# Shaping an antibody interface against Fumarase D

The target is Fumarase D from Enterobacterales: MRMSEIETNQDIYHDACFVAGMCCMKLASEGGEINRERLAIELMRLLGTLIEKREECPPSLLFAIEQLRGEPDDEVGGESY

The starting antibody Fv, numbered sequentially along each chain: VH: QVQLQQSRAELARPGASVKMSCKASGYTFTLFKIQWVKQRPGQALEWIGYIRPANGRTKNNQKFKDKATLTADKSSSTAYMQLSSLTSDDSAVYYCARASGHNDYWGQGTTLTVSS VL: DIVLTQSPAILSVTPGDSVSLSCRASQSIRFLIHWYQQRSHESPRLLITYLTLRLSGIPSRFSGNGSGTDFTLNINSVETEDFGMYFCQQILSYPYTFGGGTKLEIK

Backbone model:
């Protein structure tokens, strides 16, 4: 049980994969393109709703947002755009 | 227990380079970004950028583009920041952080003093 | 770059007072703001993420609110451990800039 923080981080990761997967299936059902930006928009929409209605949200949602949101990373040794 | 252990304080001369480290433990290193932040004595925090340890990609504050180079070594779970062409303006405490949306972990800081 | 302006620069209070710290953004950042505390000689500590979400272990006397460009960190009934620096950070777009800070000090 003291391995629980390592296991908890893995559990949060796996739960985030589930949330991201649900968003992928939603985008697929709409017939649109599925990519990192579209996934992040869906996750942010969910977060915005939770902020409007309550103060807490699942750690897995925040983790998924942190992994997926944002501009593309800079290229190693290349131009940024 | 998540920990970020930073390397010890550095004393350097103007024009030199230093490379400081941030060793992560207690979690899967490749799943989270590592951010770097600068703080001069008595001043606000400045965001330097982040690295994704899984693939070495970074996002850098343009202000630090030619100053700070971020790298990571997956085998040792260690992130690095190299500061080049040092000046007295680089004297500061530098923090690494795994700031996720649900938990916040900071290194203890590495103090850099640049003096002639 | 998005500029965050915190006010006041220094806020002197006695324990038990309730205070509000202001952070104003140079453009709308929606709800994409974090608040940090930094006690003397310590690393920063994230208090509130995404406008209103308190991290685990953060006392309920801390709360965040605001919208668009005007944001507030509230501390209800300041305790002695609350003295230190407070920073806001925007996470809308790179670089993820910080405000200049508000020092909360004992009167």

Every structure and outcome here is a computational prediction, with no laboratory measurement behind it.

## Around the target's F63–R69 stretch

Problem: Heavy-chain G26→S and K33→L come with light-chain T49→I. K33 lies against target E66 and hydrogen-bonds to its backbone, G26 grazes target I6 and N9, and T49 grazes target L62. Is predicted binding stronger or weaker?

Solution: Weaker, so the starting design remains the incumbent. L33 only brushes target E66 and Q67, S26 has no steady contact, and I49 still grazes L62. Leucine cannot replace lysine's side-chain hydrogen bond, a plausible cause, though no substitution is isolated.

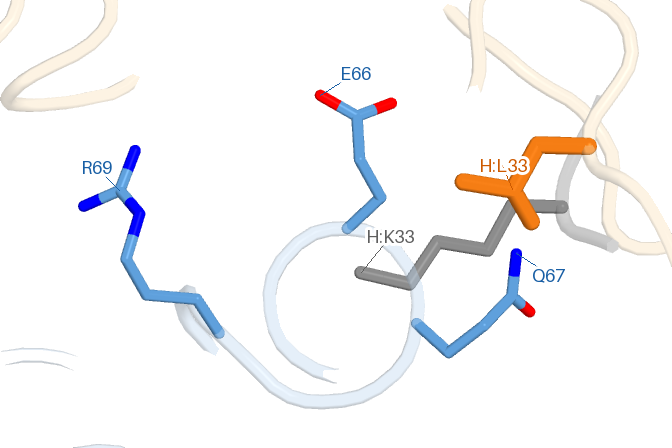
Heavy-chain K33→L near target E66, Q67 and R69, with the old side chain gray, the new one orange and target residues blue. Each close-up shows one of several predicted models, with close polar atoms joined by dashes; the text counts only contacts that most of the models share.

Problem: Light-chain Y96 skims target R69. Would you expect Y96→F to be beneficial, detrimental or neutral?

Solution: Neutral in the prediction, and the incumbent stays. F96 skims R69 too, suggesting the hydroxyl adds little.

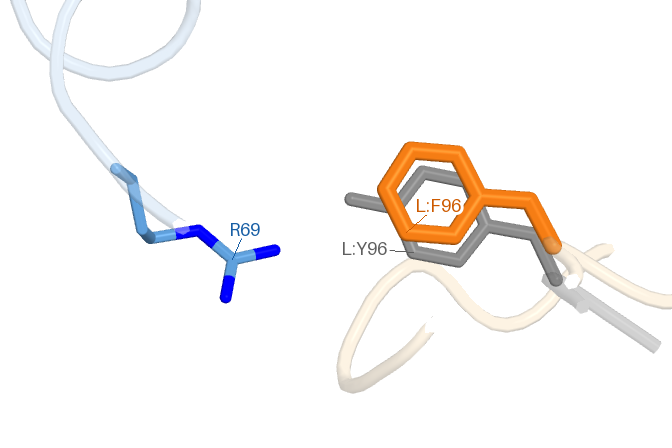
Light-chain Y96→F beside target R69.

Problem: Heavy-chain F32 rests against target F63. Does F32→V help or harm modelled binding?

Solution: Neither, really, so it is dropped. Valine still meets F63, while heavy-chain A99 gains contacts with target E66 and Q67. The aromatic ring appears dispensable.

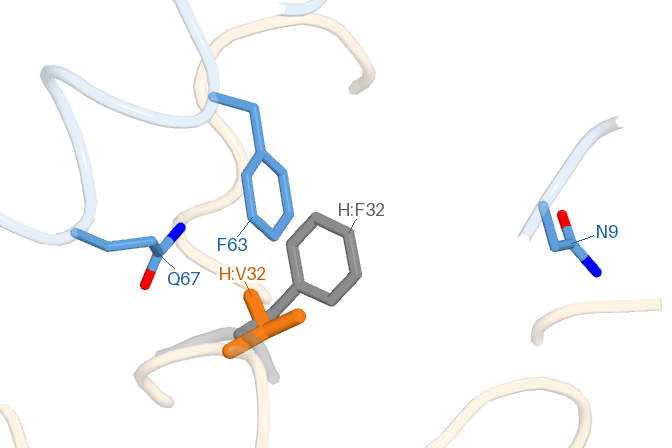
Heavy-chain F32→V near target N9, F63 and Q67.

Problem: Heavy-chain G101→S joins light-chain Y50→R and L92→F. Y50 nestles against target L47 and L62, G101 grazes target L62 and E66, and L92 grazes target R69. Does this weaken or strengthen predicted binding?

Solution: It weakens it greatly, and the incumbent stays. No reliable binding arrangement emerges. Putting a charge against two leucines may be costly, but either other substitution could contribute.

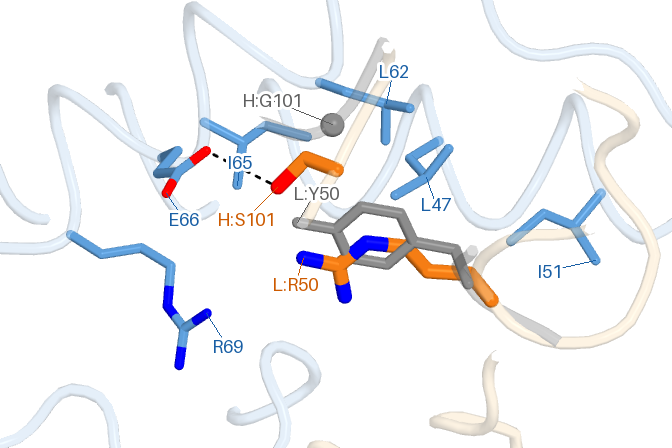
Light-chain Y50→R and heavy-chain G101→S near target L47, L62 and E66.

Problem: Heavy-chain Y27 leans on target N9. With Y27→N, is computed binding stronger or weaker?

Solution: About equal, so tyrosine stays. N27 merely brushes target Q10, suggesting the original packing matters little.

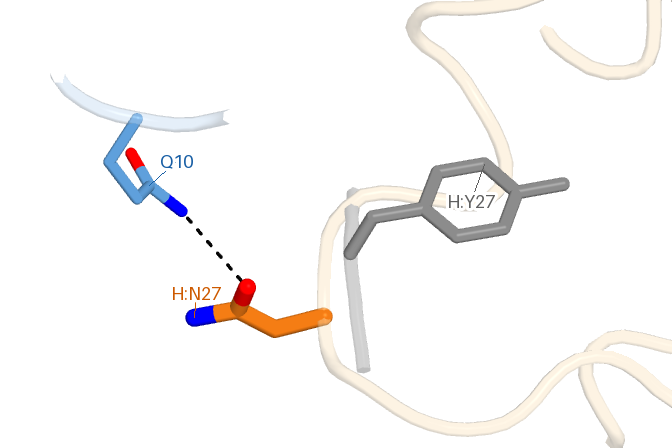
Heavy-chain Y27→N near target Q10, with the old binder laid onto the new pose.

Problem: Heavy-chain K33→P replaces the lysine that hydrogen-bonds to target E66's backbone. Which prediction fits: beneficial, detrimental or neutral?

Solution: Strongly detrimental, and it is discarded. The complex cannot be confidently placed. Proline lacks lysine's amine and constrains the backbone, so it may both remove an anchor and distort the loop.

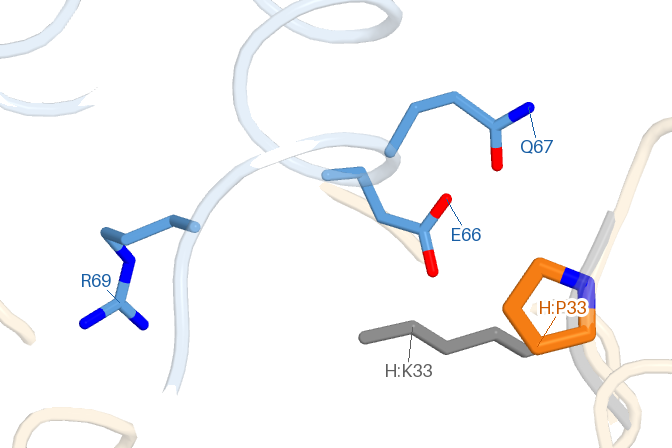
Heavy-chain K33→P near target E66, Q67 and R69, with the variant laid onto the earlier pose.

Problem: Light-chain I91, in CDR-L3, hydrogen-bonds through its backbone to target R69. Does I91→T help or harm predicted binding?

Solution: It helps, and this design becomes the incumbent. T91 makes the same backbone bond. Threonine is smaller and more polar, but the contacts do not explain the gain.

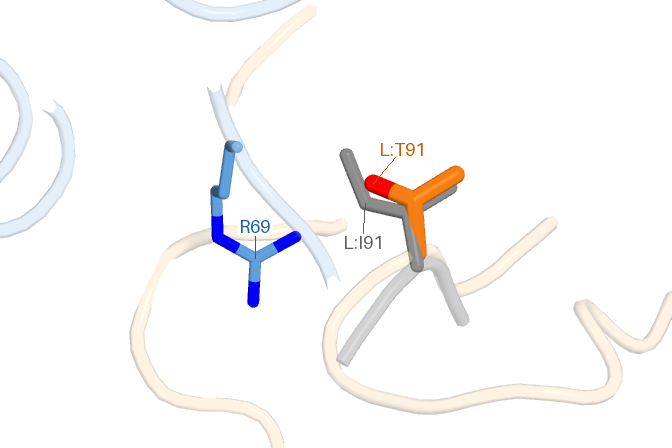
Light-chain I91→T beside target R69.

## The heavy-chain rim and the light-chain hydrophobic patch

Problem: Heavy-chain G26 has no steady target contact in the incumbent. Does G26→Y weaken or strengthen modelled binding?

Solution: Neither; it holds steady, and glycine stays. Y26 just reaches target N9, and light-chain R54 gains a backbone hydrogen bond with target M1. Position 26 is probably too peripheral to add much.

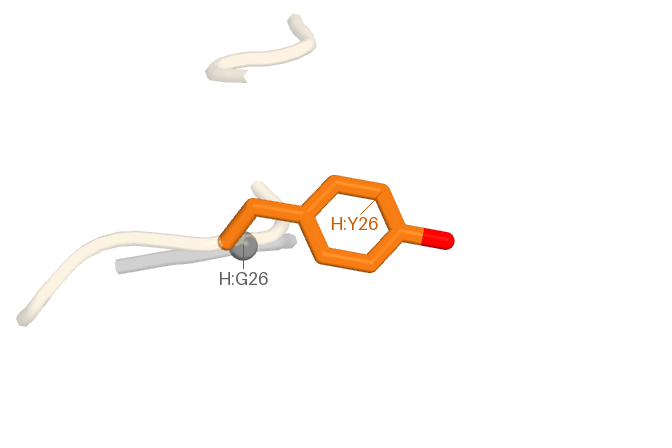
Heavy-chain G26→Y, with no target residue close enough to draw.

Problem: Heavy-chain T28→S and R57→Q accompany light-chain L32→Y. T28 grazes target Q10, R57 lies against target D73, and L32 against target M44. Is predicted binding stronger or weaker?

Solution: Far weaker, so none is kept. No dependable complex emerges. Losing a positive charge near aspartate or crowding the methionine could be responsible, but this design cannot separate the causes.

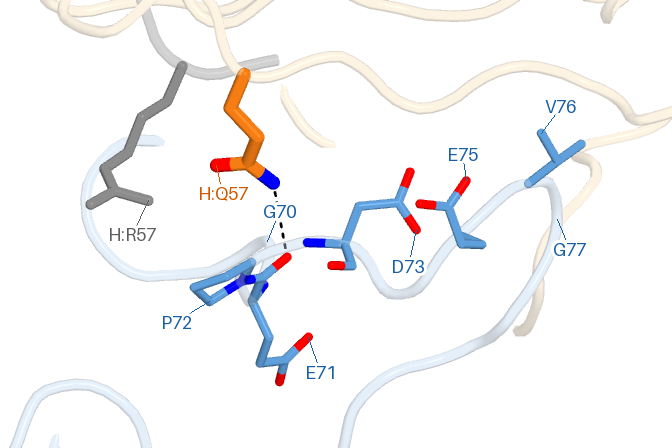
Heavy-chain R57→Q near target P72, D73 and V76.

Problem: Heavy-chain F32→Y and K59→H come with light-chain Y50→I. F32 contacts target F63, and Y50 contacts target L47 and L62. K59 forms salt bridges with target E71 and D74 and hydrogen-bonds to target P72's backbone. Would you predict a beneficial, detrimental or neutral effect?

Solution: Strongly detrimental, and the incumbent stands. Y32 and I50 keep their partners, I50 adding target I51, but H59 only rests against E71. Light-chain L53 also loses target L62. Mostly uncharged histidine is a poor salt-bridge partner, which may explain the loss, though the substitutions are not separated.

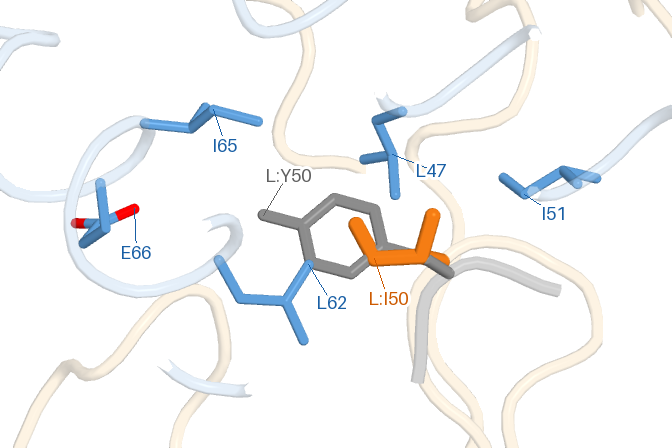
Light-chain Y50→I near target L47, I51 and L62.

Problem: Light-chain L32, in CDR-L1, sits against target M44. Does L32→W help or harm computed binding?

Solution: It harms it, so leucine stays. W32 reaches target M44 and R69, but light-chain F31 loses M44. The large ring may displace its neighbour, consistent with the earlier setback involving tyrosine here.

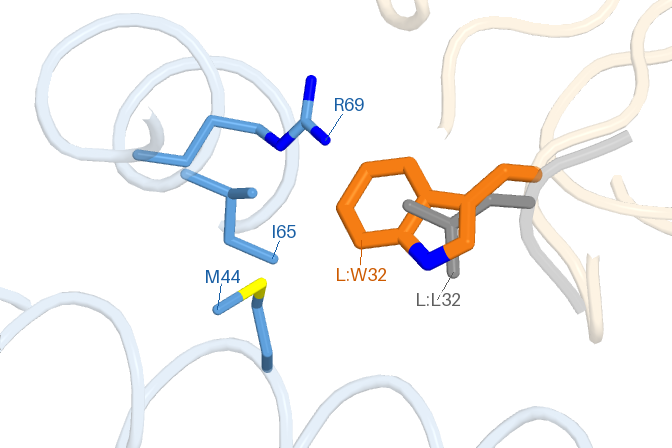
Light-chain L32→W near target M44, I65 and R69.

## CDR-H1 and the target helices

Problem: Heavy-chain Y27 now only grazes target N9. Does Y27→R weaken or strengthen predicted binding?

Solution: Neither; it is steady, and the incumbent remains. R27 finds no lasting contact. As with asparagine, the position seems to contribute little.

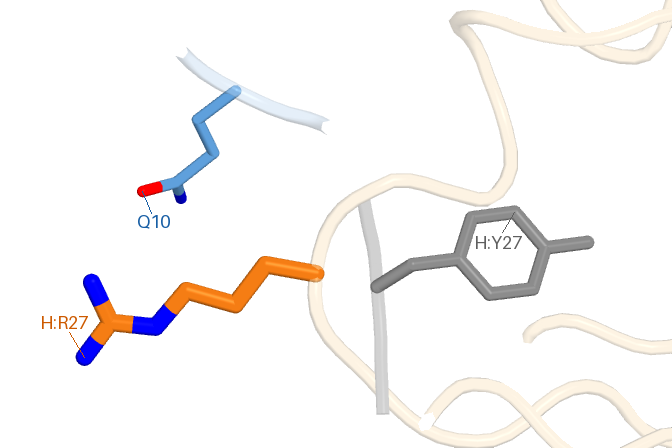
Heavy-chain Y27→R near target Q10, with the old binder laid onto the new pose.

Problem: Heavy-chain F32 still meets target F63. With F32→L, is modelled binding stronger or weaker?

Solution: Stronger, and this design becomes the incumbent. L32 keeps the F63 contact. Leucine may fit better than a rigid ring or the shorter valine, although the contacts do not show why.

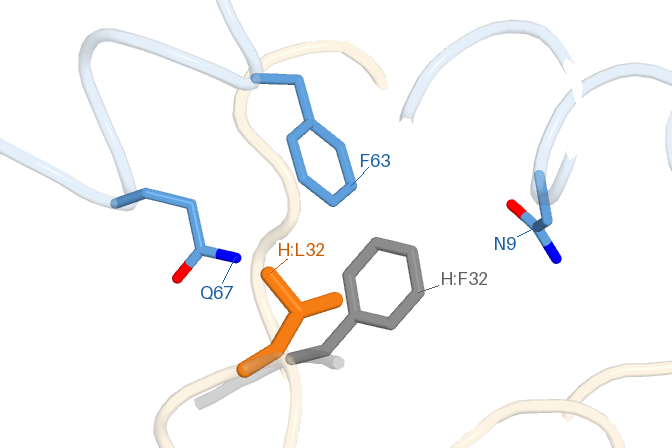
Heavy-chain F32→L near target N9, F63 and Q67.

Problem: Heavy-chain L31 lies against target Y13, and its backbone hydrogen-bonds to target Q67. Is L31→W predicted to be beneficial, detrimental or neutral?

Solution: Neutral, so the incumbent stays. W31 keeps Y13 but loses the Q67 bond, while heavy-chain R57 gains target V76. Gains and losses may cancel.

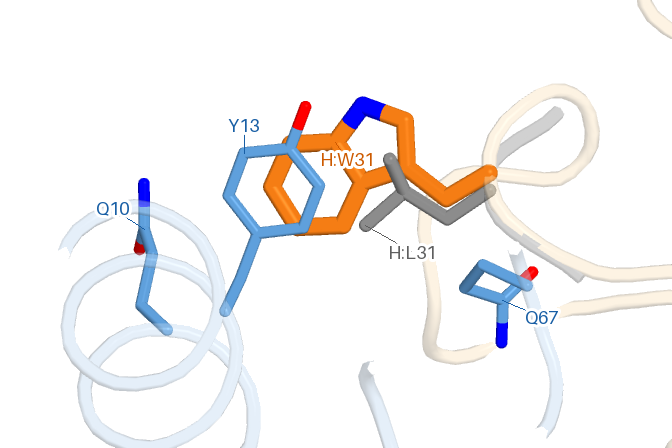
Heavy-chain L31→W near target Q10, Y13 and Q67.

Problem: Heavy-chain L31→W returns with heavy-chain L32→G and light-chain L51→K. L31 contacts target Y13 and Q67, L32 meets target F63, and L51 grazes target I51. Does the combination help or harm predicted binding?

Solution: It helps, and all three are kept. The pose shifts: W31 spreads across target N9, Y13 and F63, G32's backbone bonds to Q67, and K51 still only grazes I51. Heavy-chain K33 and R52 gain hydrogen bonds to the target backbone, while K33 loses a salt bridge to target E66 and heavy-chain Y50 leaves target D73. Glycine may make room for tryptophan, which is neutral alone, but a contribution from K51 cannot be excluded.

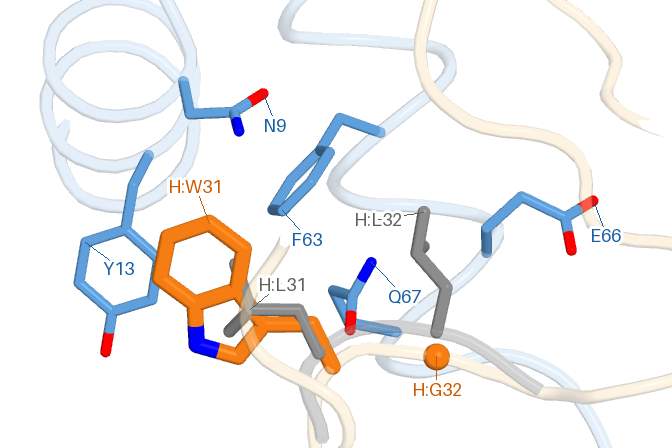
Heavy-chain L31→W and L32→G near target N9, Y13, F63 and Q67.

## The whole interface

The best design carries heavy-chain L31→W and F32→G (by way of leucine) with light-chain L51→K and I91→T. Its predicted binding is far stronger than the starting design's, and its interface is confidently modelled.

Its sequence: VH: QVQLQQSRAELARPGASVKMSCKASGYTFTWGKIQWVKQRPGQALEWIGYIRPANGRTKNNQKFKDKATLTADKSSSTAYMQLSSLTSDDSAVYYCARASGHNDYWGQGTTLTVSS VL: DIVLTQSPAILSVTPGDSVSLSCRASQSIRFLIHWYQQRSHESPRLLITYKTLRLSGIPSRFSGNGSGTDFTLNINSVETEDFGMYFCQQTLSYPYTFGGGTKLEIK

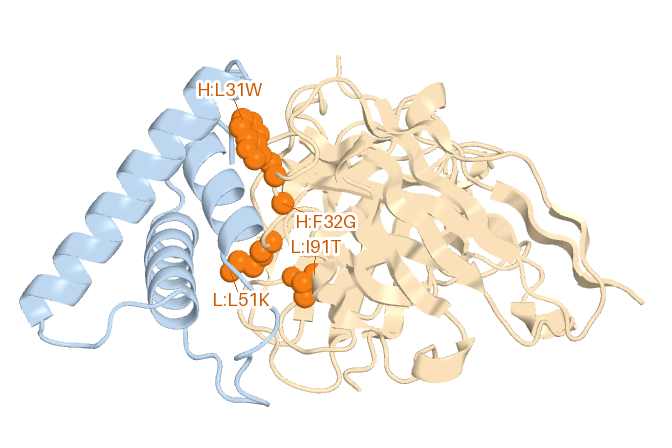
The final complex, with the target pale blue, the binder pale orange and side chains that differ from the start as orange spheres.

What does this target want from a binder? Against target N9, Y13 and F63, the predictions favor a large aromatic at heavy-chain 31 paired with glycine at 32. When 31 is leucine, they favor leucine at 32.

Along target E66–E71, they favor hydrogen-bond donors. Heavy-chain K33 and R52 reach the target backbone, and R52 and heavy-chain Y50 engage E71. Threonine is preferred to isoleucine at light-chain 91, whose backbone bonds to target R69.

Over target M44, L47, I51 and L62, they favor keeping the aromatic and aliphatic surface of light-chain F31, L32, Y50 and L53.

The predictions disfavor proline at heavy-chain 33 and tryptophan at light-chain 32. Leucine at heavy-chain 33 and replacements of heavy-chain K59 or light-chain Y50 also look risky, though that evidence comes only from combined substitutions. Heavy-chain 26 and 27 appear to offer little to gain.